Antibody designs against Hsp15

The target is Hsp15, a ribosome-associated heat shock protein, here from Alphaproteobacteria.

Target sequence: MDKWLWQARFFKTRSLAARQVSAGHVRVNATKITKASTQISPGDVLTFPQGNTIRVVKIDALAKRRGPAPEAQTLYIDMTPEAAPQSPRVGPRPTKKDRRDLDAFRED

Starting antibody Fv: VH: QVQLQQSGAEVMKPGASVKISCKGTGYDFLADFIEWVKQRPGHGLERIGEIMPLLGMINYNEKFRGKATFTADKSSKTAYMQLSSLTSEDSAVYYCARLDNVEPGDAYWGQGTSVTVSS VL: DVLMTQTPLSLPVSLGDQASISCRSSQSSLEDDGINFLEWYLQKPGQSPKLLIYKASNRASGVPDRFSGSGSGTDFTLKISRVEAEDLGVYYCFQKLESVDTFGGGTKLEIK

Predicted structure:
């Protein structure tokens, strides 16, 4: 359970995913679960809080690794009523200084 | 504001059916599980079961299987409980509530719906 | 089936007294991480129940610090350090175990 939530990029770390499960905030189908190692399978529906929303996702596949966001999104069908799997990111445009700082941080 | 608004009081005859509504506003009503709770006069609170309105996922207390039926209307954000084959033992106040997956301090209850079954 | 037993059934007190209410479950509320999924509710006359305590000992938002919960496993206690008039009503414990969520029978707090 915790590994899959991390691989699907719902949580930044596996430990954070494990804590959410252990806190009693996650359901597999209708059943509340607290064991972070609970087995899950394709077809299971997970319900859990993420930020200000309740996520509802159907597992489509188990992951081999934690890939980039587009790969992670292939692992599930997002059934959350008012959100796509990834909302469009709308924020302040970076200034020229911000872009230079970001580019200097990158090792290309 | 989180609000659970229930339908009004009902007076019913034995053997009839009744349908109680619960409309949720101010949070993710459709994605969250809604509990149904019975309170008879002189008795305590008794959990009937729960439904997730978005997908219709349901968990009944076995004591109420066959007595209570949960449904939901996604477009109106309204959950329903139907009670069948009414008897005097079904006379109670019925609550809908958000009792599960609640952040600390965030349990919410409807105002209750009184059902009276009289011969 | 889980049996939740509250004692006493009725608790008459004077204002300013300490009150203590017990809840016992036939099954442990303790989960793998040592978390007890037990809650306390107060239902005032003519009102819906209100959450006081969750996870056995945590006060819900807006609940005065004169309310405290304790206990683990099968035995739980709610204490009110100084009873006030607005504390009148029926107190329920509520155990959350997977698909078997069960209320206690209630304890009526009454002013003498």
């Amino acid at each position: 359970m915790d590994k899959w939530l991390w691989q699907a990029r719902f949580f930044k770390t596996r430990s954070l995913a494990a804590r959410q499960v252990s806190a009693g905030h996650v359901r597999v189908n209708a059943t509340k679960i607290t064991k972070a190692s609970t087995q899950i399978s394709p077809g299971d529906v997970l319900t859990f809080p993420q930020g200000n929303t309740i996520r509802v996702v159907k597992i489509d596949a188990l992951a081999k690794r934690r890939g980039p966001a587009p790969e992670a999104q292939t692992l599930y069908i997002d059934m959350t009523p008012e959100a796509a799997p990834q909302s469009p990111r709308v924020g302040p445009r970076p200034t020229k200084k911000d872009r230079r700082d970001l580019d200097a941080f990158r090792e290309d | 504001q989180v609000q659970l608004q229930q339908s009004g009081a009902e007076v019913m005859k034995p053997g009839a059916s009744v349908k109680i509504s619960c409309k949720g506003t101010g949070y993710d009503f459709l994605a969250d599980f809604i509990e149904w709770v019975k309170q008879r006069p002189g008795h305590g609170l008794e959990r009937i079961g729960e439904i997730m309105p978005l997908l219709g996922m349901i968990n009944y207390n076995e004591k109420f299987r066959g007595k209570a039926t949960f449904t939901a209307d996604k477009s109106s954000k309204t959950a329903y409980m139907q009670l069948s084959s009414l008897t005097s033992e079904d006379s109670a106040v019925y609550y809908c509530a958000r009792l599960d997956n609640v952040e600390p301090g965030d349990a919410y209850w409807g105002q209750g719906t009184s059902v009276t079954v009289s011969s | 089936d889980v049996l939740m037993t509250q004692t006493p059934l009725s608790l008459p007190v004077s204002l300013g007294d300490q009150a203590s209410i017990s809840c016992r479950s036939s099954q442990s509320s303790l989960e793998d991480d040592g978390i007890n999924f037990l809650e306390w509710y107060l239902q005032k006359p003519g009102q819906s129940p209100k959450l006081l305590i969750y996870k056995a000992s945590n006060r819900a938002s807006g609940v005065p610090d004169r309310f405290s919960g304790s206990g683990s496993g099968t035995d739980f206690t709610l204490k009110i350090s100084r009873v006030e008039a607005e504390d009148l009503g029926v107190y329920y414990c509520f155990q959350k175990l997977e698909s078997v969520d069960t209320f206690g029978g209630g304890t009526k707090l009454e002013i003498k």

The site has a polar side, with target S22, R27, K32 and T34, and a hydrophobic side, with I54, V56, M79 and P81. HC and LC mark the antibody's heavy and light chains, each numbered sequentially, and residues without either label belong to the target. All structures here are models, and every effect on binding is computed rather than measured.

For HC D28->P in CDR-H1, the predicted binding outcome against the starting antibody is a gain. The aspartate hydrogen-bonds to the I54 backbone but lies near the negative E82. Proline gives up that bond and rests against T53 and I54, so nonpolar contact and relief of charge repulsion probably outweigh the loss. This design becomes the current lead.

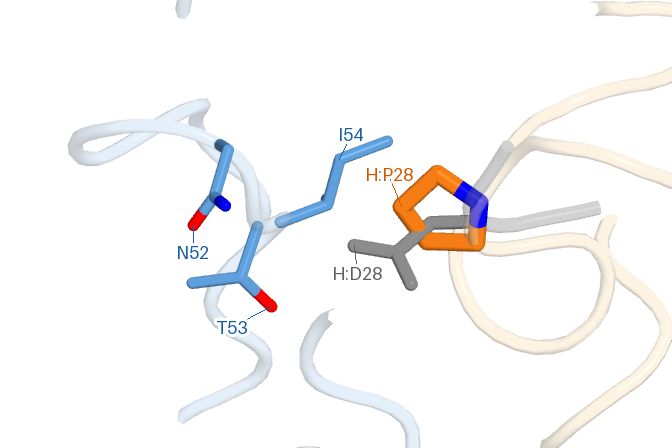
HC D28->P beside target N52, T53 and I54, with the old binder laid onto the new pose, the old side chain gray, the new one orange and target residues blue. These views use one predicted model apiece and draw its polar contacts as dashes; the discussion ignores those that don't recur across predictions.

Looking at HC E103->Q and HC Y108->I in CDR-H3 with LC E31->Y in CDR-L1, the predicted verdict is neutral. Neither new HC residue holds a target contact. The tyrosine still touches T34 but lacks the glutamate's hydrogen bond. As the pose shifts, HC F33 gains T47 and LC F37 loses T34, perhaps an even trade. The current lead stays.

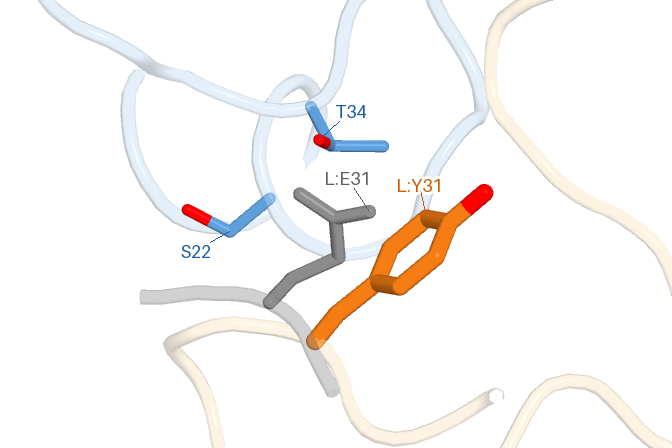
LC E31->Y near target S22 and T34.

With HC L54->N in CDR-H2, HC D100->V in CDR-H3 and LC S61->L in CDR-L2 in place, predicted binding falls sharply. No reliable pose emerges. In the current lead, HC L54 lies against V56 and P81, HC D100 forms salt bridges with R27 and K32, and LC S61 is off the interface. Either HC change could hurt, since one makes a hydrophobic contact polar and the other removes a complementary charge.

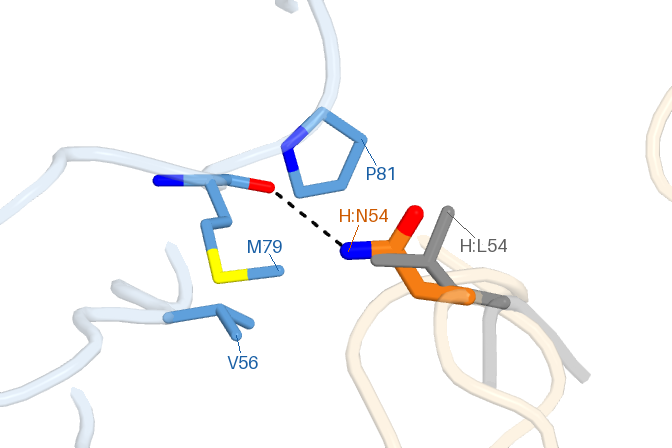
HC L54->N with target V56, M79 and P81.

Together, HC F33->S in CDR-H1, LC K55->N in CDR-L2 and LC E98->Q in CDR-L3 greatly decrease predicted affinity. The complex cannot be modeled with confidence. Serine removes the ring that covers R27 and A30, and glutamine neutralizes a residue that touches K32 and hydrogen-bonds to T34. LC K55 only grazes A23, making the other changes likelier causes.

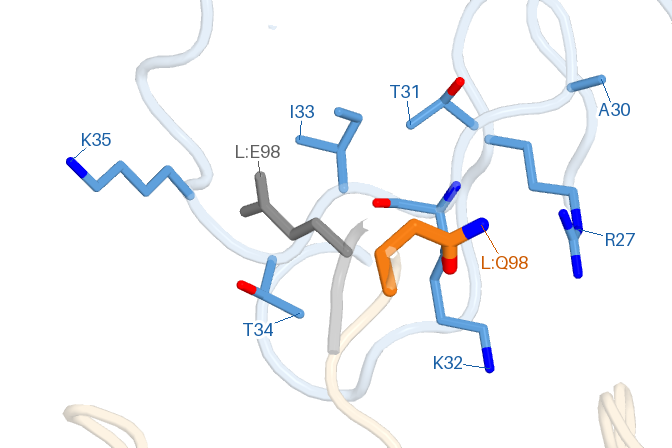
LC E98->Q with target R27 and the stretch from A30 to K35.

For HC N101->M in CDR-H3, the predicted outcome against the current lead is a wash. Asparagine only brushes H25, and methionine finds no lasting partner, so the position seems to contribute little. The change is not kept.

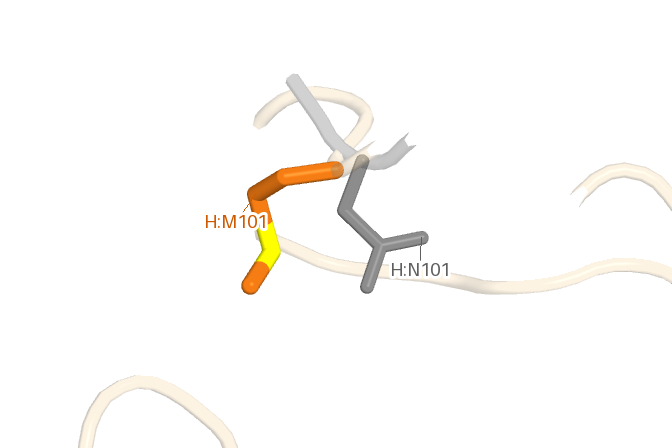
HC N101->M, with no target residue near enough to draw.

Looking at HC M52->I in CDR-H2, the predicted verdict is strongly unfavorable. Methionine sits against V56, while the isoleucine design has no dependable pose. Both residues are hydrophobic, which suggests that this spot needs the reach and flexibility of an unbranched side chain.

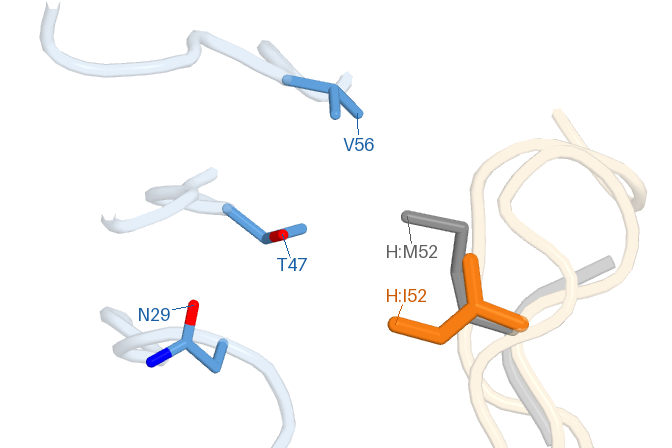
HC M52->I, laid onto the earlier design's pose, with target N29, T47 and V56.

With LC F37->V in CDR-L1 in place, predicted binding falls. The ring spans A23, G24 and T34, whereas valine hardly reaches A23 and is probably too small for this patch. The pose shifts, bringing HC F33 against T47 and HC D100 against K32, but taking HC P28 off T53 and LC E98 off K32.

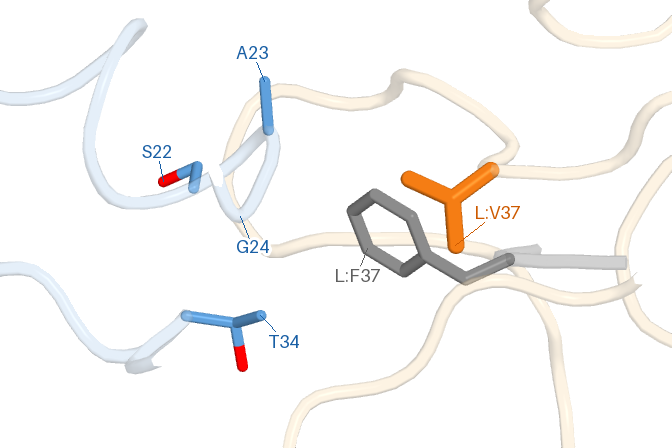
LC F37->V with target S22, A23, G24 and T34.

The combination of HC L30->S and HC A31->Y in CDR-H1 with LC S61->T in CDR-L2 greatly decreases predicted affinity. Its placement on the target is uncertain. In the current lead, HC L30 touches P81 and HC A31 nestles against I54 and P81. Serine may leave a gap, and tyrosine may crowd a space suited to a methyl group. LC S61 has no contact to lose.

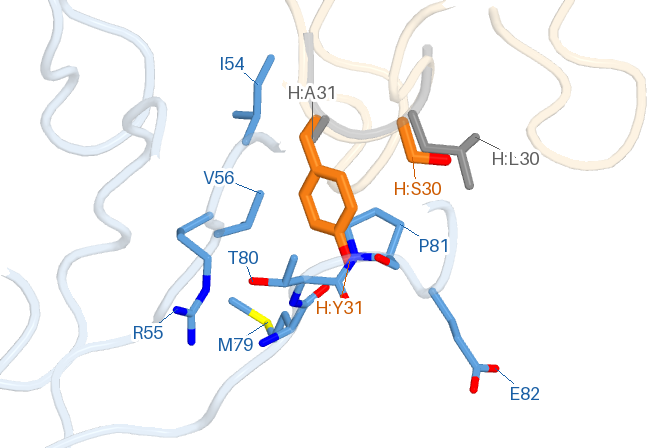
HC A31->Y and HC L30->S, laid onto the earlier design's pose, with target I54 to V56 and M79 to E82.

For HC F33->H in CDR-H1, HC N101->S in CDR-H3 and LC D32->E in CDR-L1, the predicted outcome is a large loss. The pose moves, and the smaller, more polar histidine keeps R27 but loses A30. Serine gives up a faint touch on H25. The longer glutamate lies against K35 and hydrogen-bonds to the A36 backbone, apparently without making up the difference.

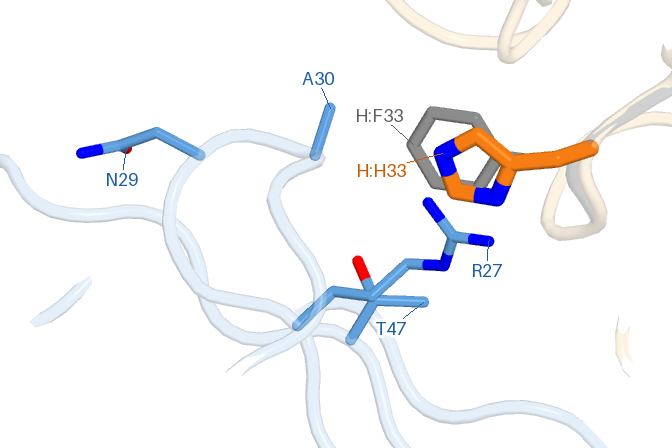
HC F33->H with target R27, N29, A30 and T47.

Looking at HC M52->L in CDR-H2 with HC P104->G and HC D106->M in CDR-H3, the predicted verdict is strongly unfavorable. No trustworthy pose results. A branched residue again replaces the methionine against V56. The CDR-H3 positions have no stable target contacts, though changing them could alter the loop's shape.

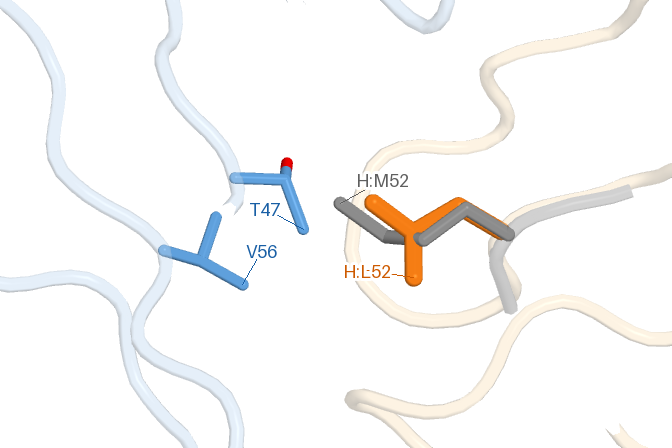
HC M52->L with target T47 and V56.

With HC M52->P in CDR-H2, HC Y108->H in CDR-H3 and LC D32->Y in CDR-L1 in place, predicted binding falls. Proline loses V56 and only skims A30, consistent with a need for methionine's reach. The new tyrosine meets S22 and K35, while the histidine stays clear of the target. In the shifted pose, HC L55 moves from M79 to V56 and HC P28 leaves T53.

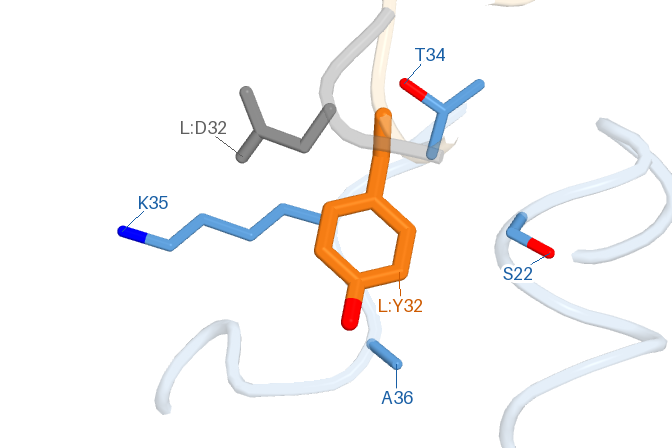
LC D32->Y with target S22, T34, K35 and A36.

Together, HC L54->H in CDR-H2, HC N101->Q in CDR-H3 and LC S61->E in CDR-L2 decrease predicted affinity. The pose shifts, and histidine keeps P81 and hydrogen-bonds to the M79 backbone but loses V56. The other positions remain marginal or out of contact, so the new bond is probably a poor substitute for leucine's hydrophobic fit.

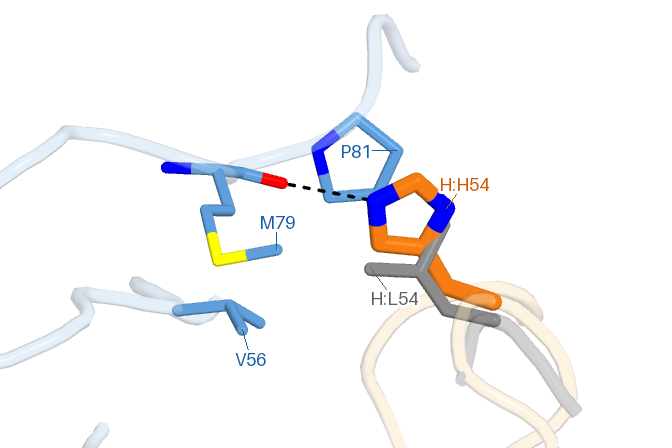
HC L54->H with target V56, M79 and P81.

For HC V102->W in CDR-H3 with LC K96->S and LC D101->Y in CDR-L3, the predicted outcome is a gain. Valine only grazes H25, while tryptophan reaches F48, P49 and I54, plausibly burying more hydrophobic surface. Serine removes a positive charge near K32 and bonds to that residue through a backbone hydrogen bond. Tyrosine trades a salt bridge with K32 for close contact with it and a hydrogen bond to R27. LC S99 also gains a bond to the K32 backbone, while LC E98 loses touch with K32. The contributions cannot be separated, and all three changes enter the current lead.

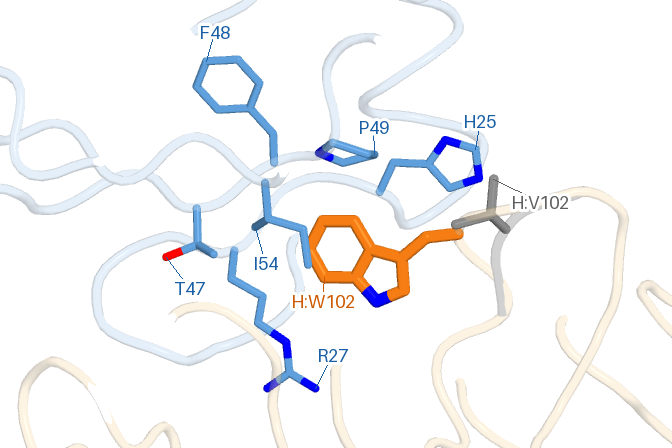
HC V102->W with target H25, R27, T47, F48, P49 and I54.

Looking at HC D32->L in CDR-H1, HC N59->D in CDR-H2 and LC S96->G in CDR-L3, the predicted verdict is unfavorable. Leucine touches I54 just as aspartate does, and HC position 59 stays peripheral near A30. With glycine, the hydrogen bonds to K32 from LC positions 96 and 99 disappear, perhaps because the loop loosens. HC P28 also loses T53.

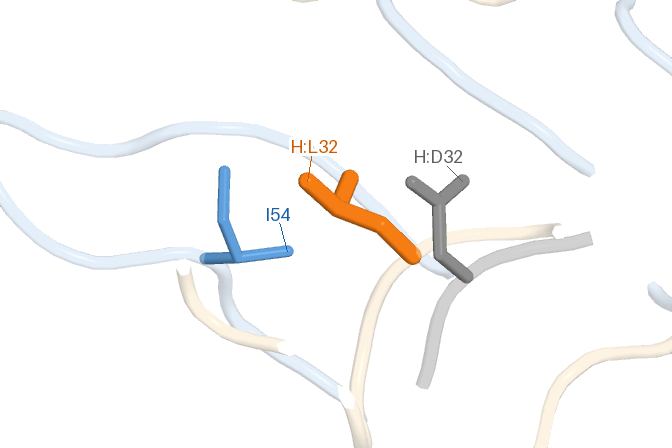
HC D32->L beside target I54.

With HC Y27->V, HC P28->Y and HC F33->I in place, all in CDR-H1, predicted binding falls steeply. The changed positions do little to explain it: valine gains A83, tyrosine keeps T53 and I54, and isoleucine keeps R27 and A30. The cost may lie nearby, since HC L30 loses P81, HC D32 loses I54 and HC E35 loses a salt bridge with R27, although HC M57 gains V45.

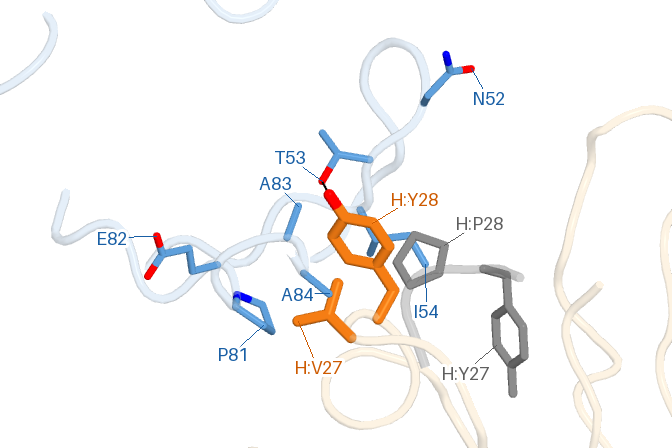
HC P28->Y and HC Y27->V with target N52 to I54 and P81 to A84.

The combination of HC L55->G in CDR-H2, LC D32->H in CDR-L1 and LC Y101->D in CDR-L3 greatly decreases predicted affinity. The model settles on no convincing pose. Glycine removes the side chain that meets M79, histidine replaces an acid at the edge of K35, and the return to aspartate removes the tyrosine engaging R27 and K32. Any of these could contribute.

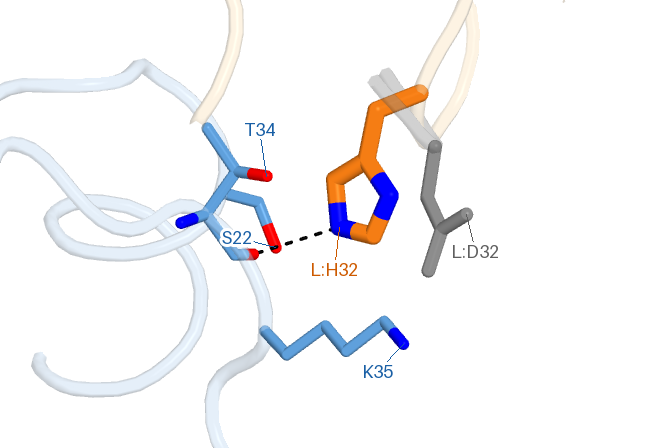
LC D32->H with target S22, T34 and K35.

For HC F33->Q in CDR-H1, LC F37->S in CDR-L1 and LC S99->F in CDR-L3, the predicted outcome is a large loss. The binding position is unresolved. Polar residues replace the rings covering R27 and A30 on one side and A23, G24 and T34 on the other. The new phenylalanine also lacks a hydroxyl where serine bonds to the K32 backbone.

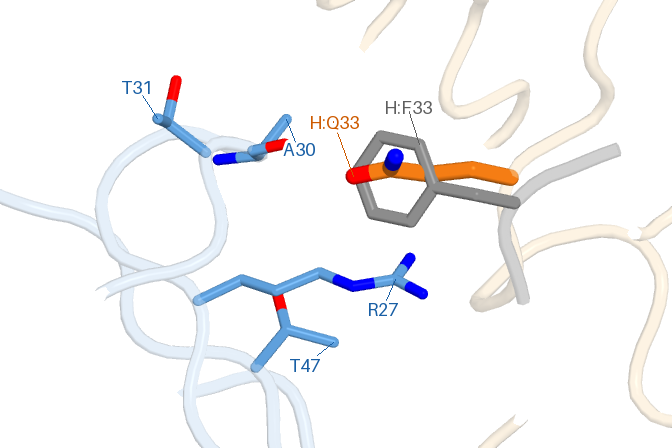
HC F33->Q with target R27, A30, T31 and T47.

Looking at HC N101->M in CDR-H3, LC E31->N in CDR-L1 and LC S99->T in CDR-L3, the predicted verdict is favorable. Asparagine keeps the T34 contact and adds hydrogen bonds to the side chain and backbone of S22, helped perhaps by an amide that can donate as well as accept. Threonine trades the K32 backbone bond for contact with T31. Methionine only brushes H25 and made no difference alone earlier, so the LC changes are the likelier source. All three are kept.

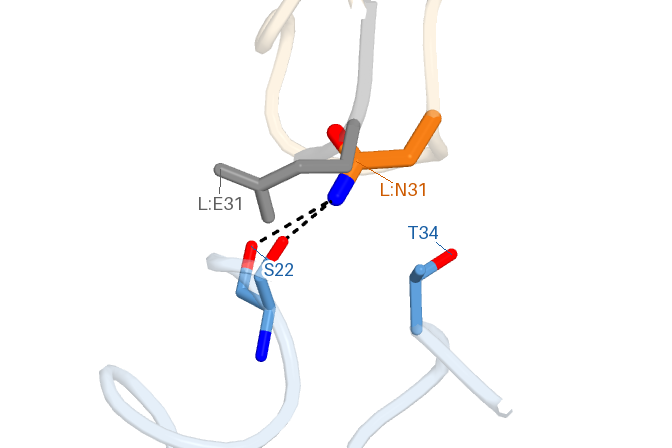
LC E31->N with target S22 and T34.

This design is the best overall, with a confidently modeled interface and far better predicted binding than the start. It carries HC D28->P, HC N101->M, HC V102->W, LC E31->N, LC K96->S, LC S99->T and LC D101->Y.

Final sequence: VH: QVQLQQSGAEVMKPGASVKISCKGTGYPFLADFIEWVKQRPGHGLERIGEIMPLLGMINYNEKFRGKATFTADKSSKTAYMQLSSLTSEDSAVYYCARLDMWEPGDAYWGQGTSVTVSS VL: DVLMTQTPLSLPVSLGDQASISCRSSQSSLNDDGINFLEWYLQKPGQSPKLLIYKASNRASGVPDRFSGSGSGTDFTLKISRVEAEDLGVYYCFQSLETVYTFGGGTKLEIK

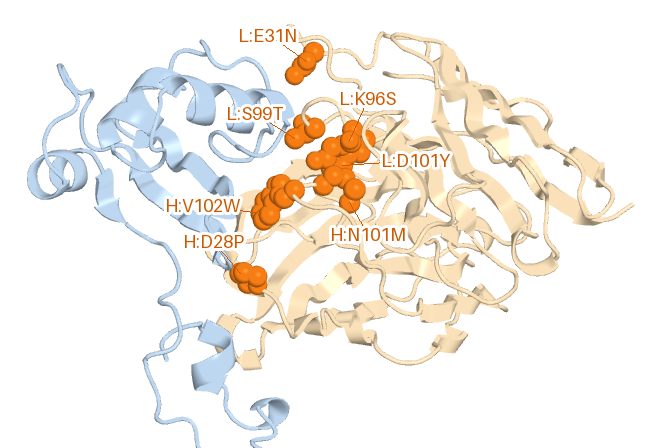
The final complex, with the target pale blue, the binder pale orange and side chains that differ from the start as orange spheres.

On the hydrophobic side of the site, the predictions favor closely fitted nonpolar residues. Single changes support proline at HC 28 against T53 and I54, and methionine at HC 52 against V56. Grouped changes suggest a small alanine at HC 31, leucines at HC 30, 54 and 55 around V56, M79 and P81, and tryptophan at HC 102 reaching P49 and I54.

On the polar side, the predictions favor rings alongside complementary charges and hydrogen bonds. Phenylalanine at LC 37 covers A23, G24 and T34, and, on less direct evidence, phenylalanine at HC 33 suits R27 and A30. The best model pairs HC E50 with R27, HC D100 and LC Y101 with both R27 and K32, a small LC S96 with K32, and the amide of LC N31 with S22. The predictions argue against an acid near E82, branching at HC 52, shrinking either phenylalanine, and giving up a fitted hydrophobic contact at V56 for a hydrogen bond.